Interviewer: What is the target, and where does the binder sit?

Designer: It is a bacterial peptidase S24/S26A/S26B/S26C domain-containing protein. An antibody Fv covers a patch of its strands and adjoining loops. Every complex discussed here is modeled, and every binding outcome is a prediction, not a measurement.

Interviewer: The target sequence is: MSEGSCGNEPFALRVLGDSMSPEFEEGHIIIIDPDGRAVSGAYVLAQMNGEYIFRQLHIENDRYYLKPLNANYPTLEISGFSDIHGVIVQRAGRRRSERKHYD

The starting Fv is: VH: QVQLVQSGAEVKKPGASVKVSCKASGYDFTDEYYHWVRQAPGQGLEWMGRIIPYGGMIKYAPRLQDRVTMTRDTSTSTVYMELSSLRSEDTAVYYCARMDIELKDSPDTKDYWGQGTTVTVSS VL: DVVMTQSPLSLPVTLGQPASISCKSSQSPLKNNVNTNLNWFQQRPGQSPRRLIYKVSIRDSGVPDRFSGSGSGTDFTLKISRVEAEDVGVYYCMQMDIHLTTFGQGTRLEIK

Folding the sequences together gives this model.
């Protein structure tokens, strides 16, 4: 039985730029699960002012933050889970050794 | 320079299948979004779907999903589009294109298009 | 899902005069679903398409500054401040979502 309720199959994006370096380098492929559980510390795809953004979720005192791994970029605050489109569950690169799963 | 070079023109009979290839050249571009877009004579552009490198993850246009198959050969930097059960209305120029989805803080990207492959379906 | 509606579908224009093409998305802005991946493409006769504008208003490299894009919510516009003979062709808006991609039906720009 196909659930298909949200039409939210996992999908892939290509990492561009260095905002999530060194864990995610330009040219890596990230696999996003729209139904993934977004917990503090997870890597997420979110939407902010009409733009999609890829960051690490940080939840503190019921406030929600999008943190870059590259300190040259700012931490941003979002409204909550409603701004999150999915959780990164896998990274892939040109070599098999660059593959990584995220829980 | 990035180039997308497509296979040559095809003439097919109704009910047959066609498989169009799109070879990417340039050593930096084996793991990107590849789109297939077709254009019937005198008509507009119709998006058929896209494939991305990892796992051959694919999204098909719902109108075509029962007849289109997209595949990739990473060793040759080639993507393929196969359309089955051809009808005369499938007569079109078929384009492959590379276009990324840009996120916040992404660098600028550029689109790349193949030259197009004419597929003619006639009895 | 998303329908992109262009107007006009045929746009005769006198050389040197401005031109304006509208594109409307059926996607609702009420869910903060403003799609910033709205693109404009030009297809000259006998050629593959090429992108002119991305992210609503950003001009691609090598695109003349007489081309500009604007819009918000579901309503978008491509403007050509002074049409030149080389601008003849068909113009498409395209919304690229993370799931599906949709072209408008096209606007044929002709020199009067």

How are residues named?

Designer: HC and LC mark the binder's heavy and light chains, and unprefixed residues are the target's. Numbering is sequential along each chain. Each mutant is built on and compared with the reference, the best design so far.

Interviewer: Take HC D28Y, LC D97N and LC I98V. Beforehand, HC D28 grazes R94, LC D97 hydrogen-bonds to Y52, and LC I98 rests against F11 and Y52.

Designer: Predicted binding is much weaker. No reliable pose emerges, so disruption around Y52 is only a possibility.

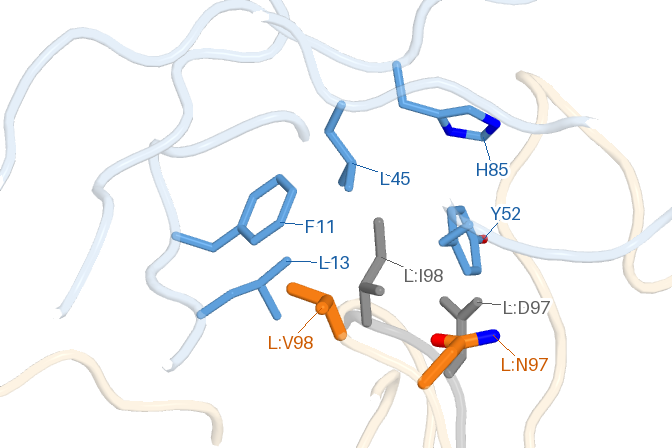
LC I98V and LC D97N are overlaid on the reference pose near F11 and Y52, with old side chains gray, new ones orange and target residues blue. Throughout, dashed lines are the polar contacts of just the one model drawn; the text goes by what most predictions agree on, which may be fewer bonds.

Interviewer: What about HC E32H, HC Y33F and LC N35P? HC E32 forms a salt bridge with R14, HC Y33 touches L13 and hydrogen-bonds to A12's backbone, and LC N35 has no lasting contact.

Designer: This mutant is predicted to bind far more weakly. Its placement is uncertain, though losing the charge facing R14 may contribute.

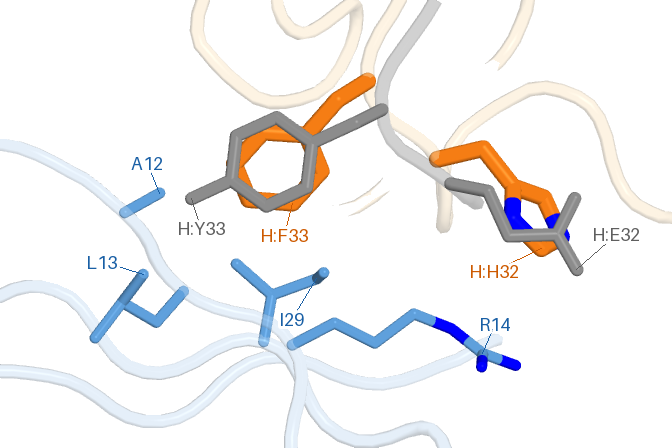
HC Y33F and HC E32H appear beside A12, L13 and R14.

Interviewer: And HC Y54D, HC P107V and LC D97I? The tyrosine contacts I29, I31, Q90 and A92, the proline L16 and G17, and the aspartate Y52.

Designer: Much weaker predicted binding, with no dependable pose. Placing a charge beside two isoleucines could be costly.

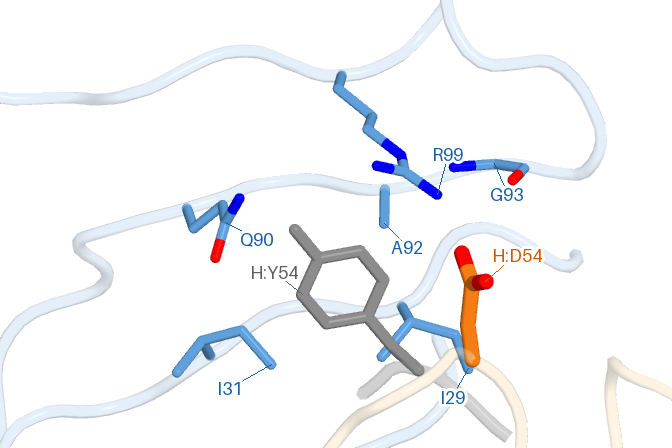
HC Y54D is overlaid on the reference pose near I29, I31 and Q90.

Interviewer: Consider HC D31H, LC V34G and LC H99Y. HC D31 skims R14, I29 and R94, LC V34 skims Q47 and G50, and LC H99 leans on F11.

Designer: Predicted binding is stronger, and this becomes the reference. HC H31 nestles against I29 and G93, making backbone-mediated hydrogen bonds with R14 and G93. LC Y99 keeps F11 and hydrogen-bonds to H85, while LC G34 has no steady partner. Both new rings plausibly help by combining packing with hydrogen bonding, but no change is isolated.

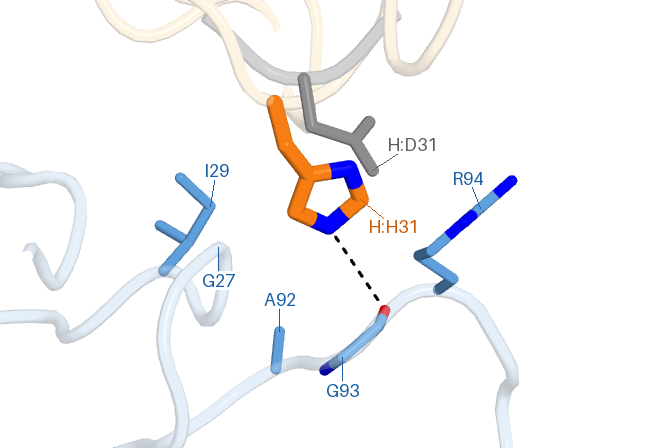
HC D31H appears beside I29, G93 and R94.

Interviewer: From there, HC K59Q, HC D105Q and LC T36H? The lysine now touches F11, the aspartate pairs with R55 and touches Y73, and the threonine meets G50 and E51.

Designer: The mutant is predicted to bind much more weakly. Its pose is unresolved, but glutamine cannot preserve the R55 salt bridge, which may matter.

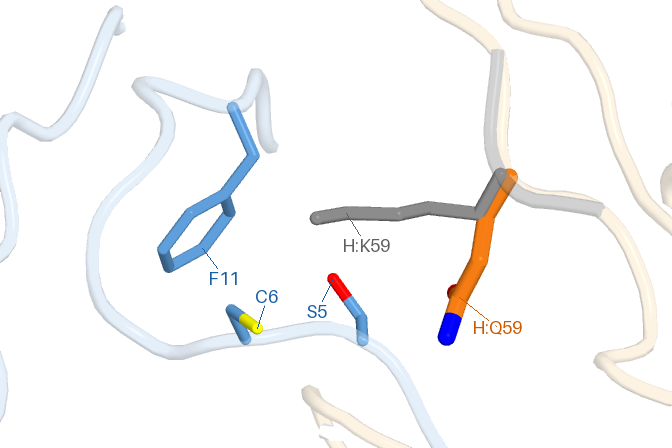
HC K59Q is overlaid on the reference pose near F11.

Interviewer: How about HC Y33A, HC D105E and HC P107T? The original residues contact L13 and R14, R55 and Y73, and L16 and G17, respectively.

Designer: Predicted binding is far weaker. Without a trustworthy pose, I can only suspect that alanine leaves a gap over L13.

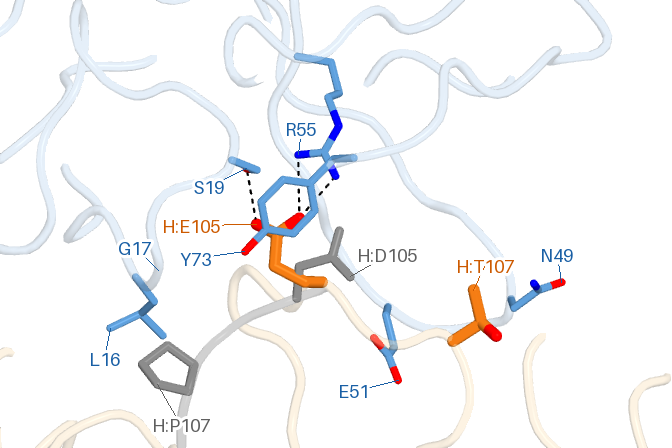
HC D105E and HC P107T appear with L16, G17, R55 and Y73.

Interviewer: Now HC R50Y, LC T36S and LC L100S. HC R50 brushes A12, LC T36 hydrogen-bonds to G50's backbone, and LC L100 lacks steady target contact.

Designer: Binding is predicted to be much weaker. Yet LC S36 hydrogen-bonds to G50 and E51, HC Y50 still brushes A12, and LC S100 remains unengaged. The contacts don't explain the loss.

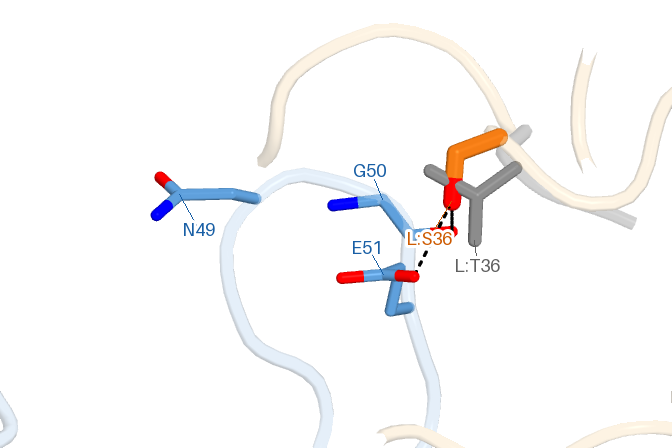
LC T36S appears beside G50 and E51.

Interviewer: What happens with HC Y54F, HC K59N and HC L103I? The tyrosine lies against I29 and A92, the lysine against F11, and the leucine against Y52.

Designer: Predicted binding is far weaker, with no settled pose. Even conservative changes alter hydrogen bonding or branching, but I can't single out a cause.

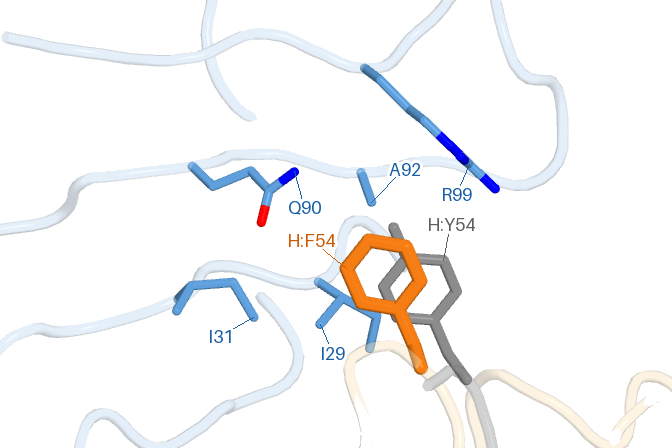
HC Y54F appears with I29, Q90 and A92.

Interviewer: And HC Y54K, HC S106V and LC T36I? These alter the partners of I29 and A92, of L16, and of G50 and E51.

Designer: That mutant is predicted to bind much more weakly, and cannot be placed reliably. Lysine, like aspartate earlier, may suit the nonpolar patch at I29 poorly.

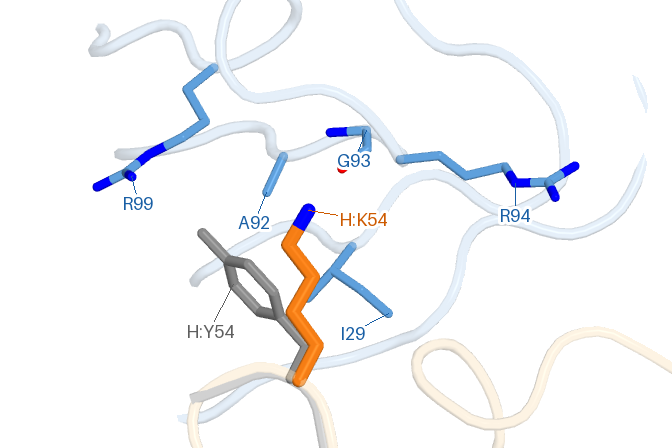
HC Y54K is overlaid on the reference pose near I29 and A92.

Interviewer: Take HC D28S, HC D100G and HC S106G. The aspartates form salt bridges with R94 and R14, respectively, and the serine touches L16.

Designer: Far weaker predicted binding. The geometry is uncertain, but removing two arginine partners could hurt, and the glycines may loosen the third HC binding loop.

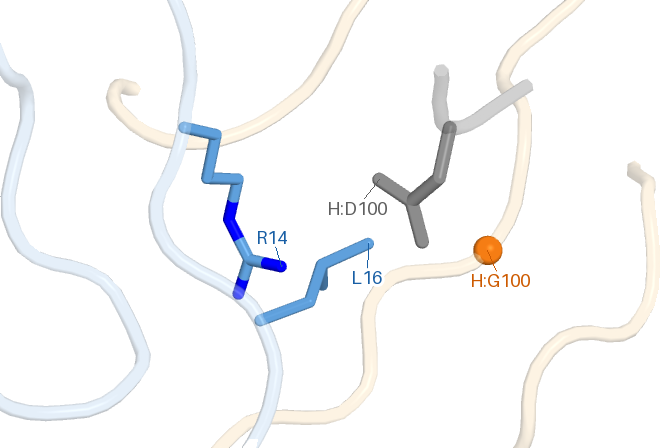
HC D100G is overlaid on the reference pose near R14 and L16.

Interviewer: What of HC Y33E, HC S106I and LC T36N? The tyrosine covers L13 and R14, the serine L16, and the threonine G50 and E51.

Designer: Predicted binding is much weaker, and no clear pose forms. Glutamate may be a poor substitute for a ring against nonpolar L13.

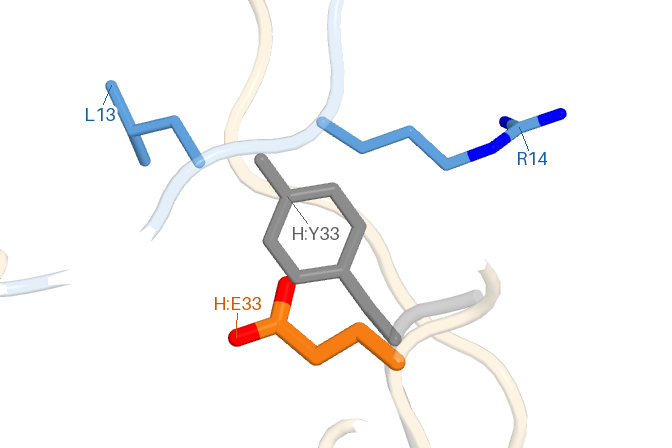
HC Y33E appears beside L13 and R14.

Interviewer: Consider HC Y33F, HC M57F and LC L100Q. HC Y33 covers L13 and hydrogen-bonds to R14's backbone, HC M57 touches F11 and A12, and LC L100 has no regular partner.

Designer: This one is predicted to bind far more tightly and becomes the reference. HC F33 sits against A12, L13 and I29, HC F57 against P10, F11 and I31, and LC Q100 stays unengaged. The pose shifts, bringing LC L30 onto Q47 and G50 while HC H31 leaves I29. The phenyl rings probably suit these nonpolar strands, though the three changes share credit. HC Y33F also appears in an earlier mutant with weaker predicted binding, so context seems to matter.

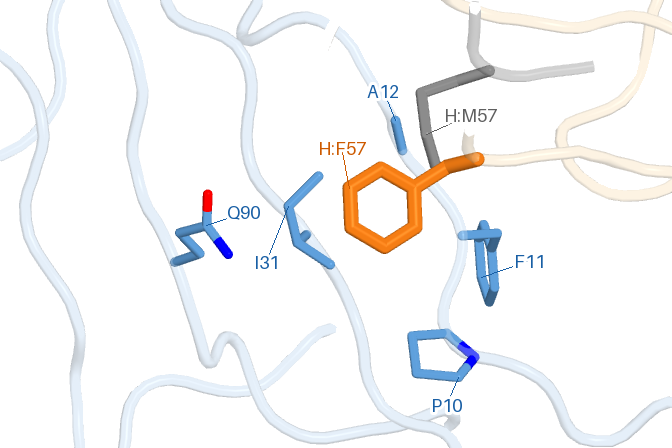
HC M57F appears with P10, F11 and I31.

Interviewer: Then HC H31F, HC F33D and LC I98P? The histidine contacts R14, G93 and R94, the phenylalanine A12, L13 and I29, and the isoleucine L13 and Y52.

Designer: Predicted binding is much weaker. In a shifted pose, HC D33 forms a salt bridge with R14, HC F31 lacks the G93 hydrogen bond, and LC P98 keeps both neighbors. The new charge pair apparently cannot offset the losses, including the ring's packing.

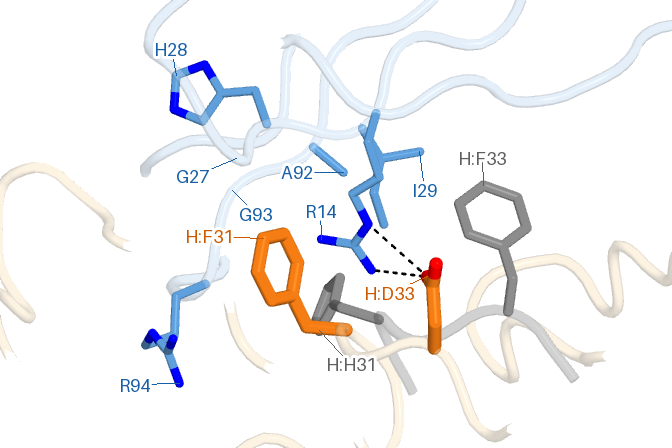
HC H31F and HC F33D appear with R14, I29 and G93.

Interviewer: How do HC F57W, LC L30V and LC D97I fare? HC F57 meets P10, F11 and I31, LC L30 meets Q47, G50 and Y52, and LC D97 hydrogen-bonds to Y52.

Designer: They give far weaker predicted binding and no credible pose. Tryptophan may be too bulky, or the hold on Y52 may suffer.

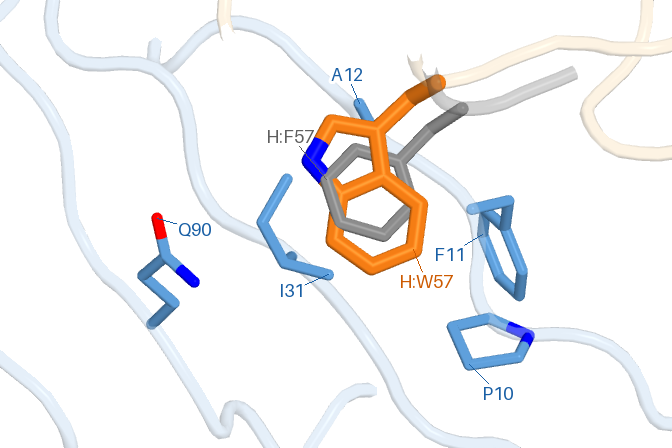
HC F57W appears beside P10, F11 and I31.

Interviewer: And HC F33L, HC E102F and LC I98V? HC F33 covers A12, L13 and I29, HC E102 grazes L16, and LC I98 touches L13 and Y52.

Designer: The mutant is predicted to bind much more weakly. The pose moves, and LC V98 contacts F11, L13 and Y52, but neither new HC residue engages steadily. Leucine may lack the ring's reach and flat surface.

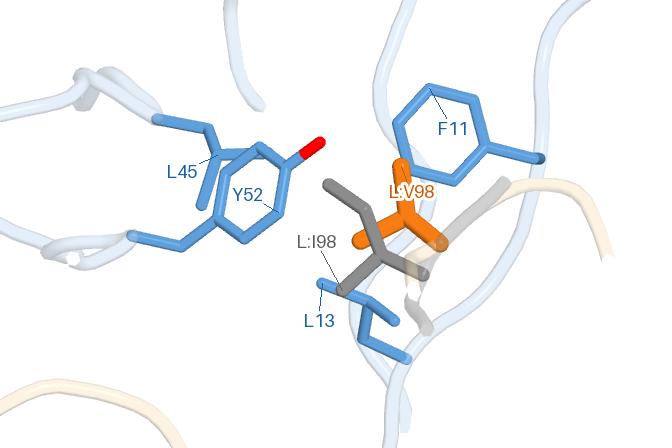
LC I98V appears with F11, L13 and Y52.

Interviewer: What about HC F33M, HC K104P and LC N32G? HC F33 covers that same patch, HC K104 has a backbone hydrogen bond to E26, and LC N32 skims L16, E51 and Y52.

Designer: Predicted binding is far weaker, with the pose undetermined. Methionine has no ring and proline no backbone NH to donate, and either could matter.

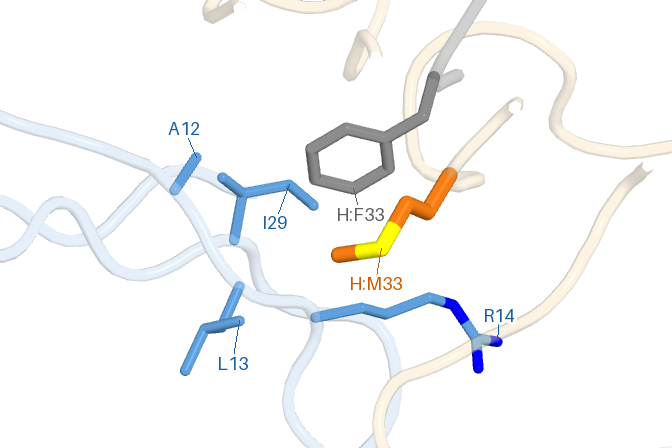
HC F33M appears beside A12, L13 and I29.

Interviewer: Which design is best overall?

Designer: The one carrying HC D31H, HC Y33F, HC M57F, LC V34G, LC H99Y and LC L100Q. It is predicted to bind far more tightly than the start, with a confidently modeled interface.

Its sequence is: VH: QVQLVQSGAEVKKPGASVKVSCKASGYDFTHEFYHWVRQAPGQGLEWMGRIIPYGGFIKYAPRLQDRVTMTRDTSTSTVYMELSSLRSEDTAVYYCARMDIELKDSPDTKDYWGQGTTVTVSS VL: DVVMTQSPLSLPVTLGQPASISCKSSQSPLKNNGNTNLNWFQQRPGQSPRRLIYKVSIRDSGVPDRFSGSGSGTDFTLKISRVEAEDVGVYYCMQMDIYQTTFGQGTRLEIK

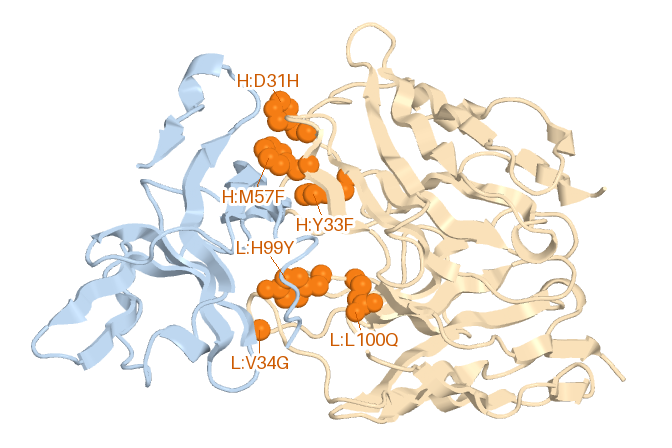
The final complex shows the target in pale blue, the binder in pale orange and changed side chains as orange spheres.

Interviewer: So what does this target want?

Designer: The predictions favor aromatic rings on its nonpolar strands: HC F33 over A12, L13 and I29, and HC F57 over P10, F11 and I31. They favor hydrogen-bonding rings nearby, with HC H31 at G93, HC Y54 at Q90 and LC Y99 at H85. Acidic HC D28 and HC E32 pair with R94 and R14, while aliphatic LC L30 and LC I98 join hydrogen-bonding LC D97 around Y52.

They disfavor charged or nonaromatic replacements for HC F33, charge in place of HC Y54, and removing the acids facing arginines or Y52. Because the changes come in threes, each single-position preference remains an inference.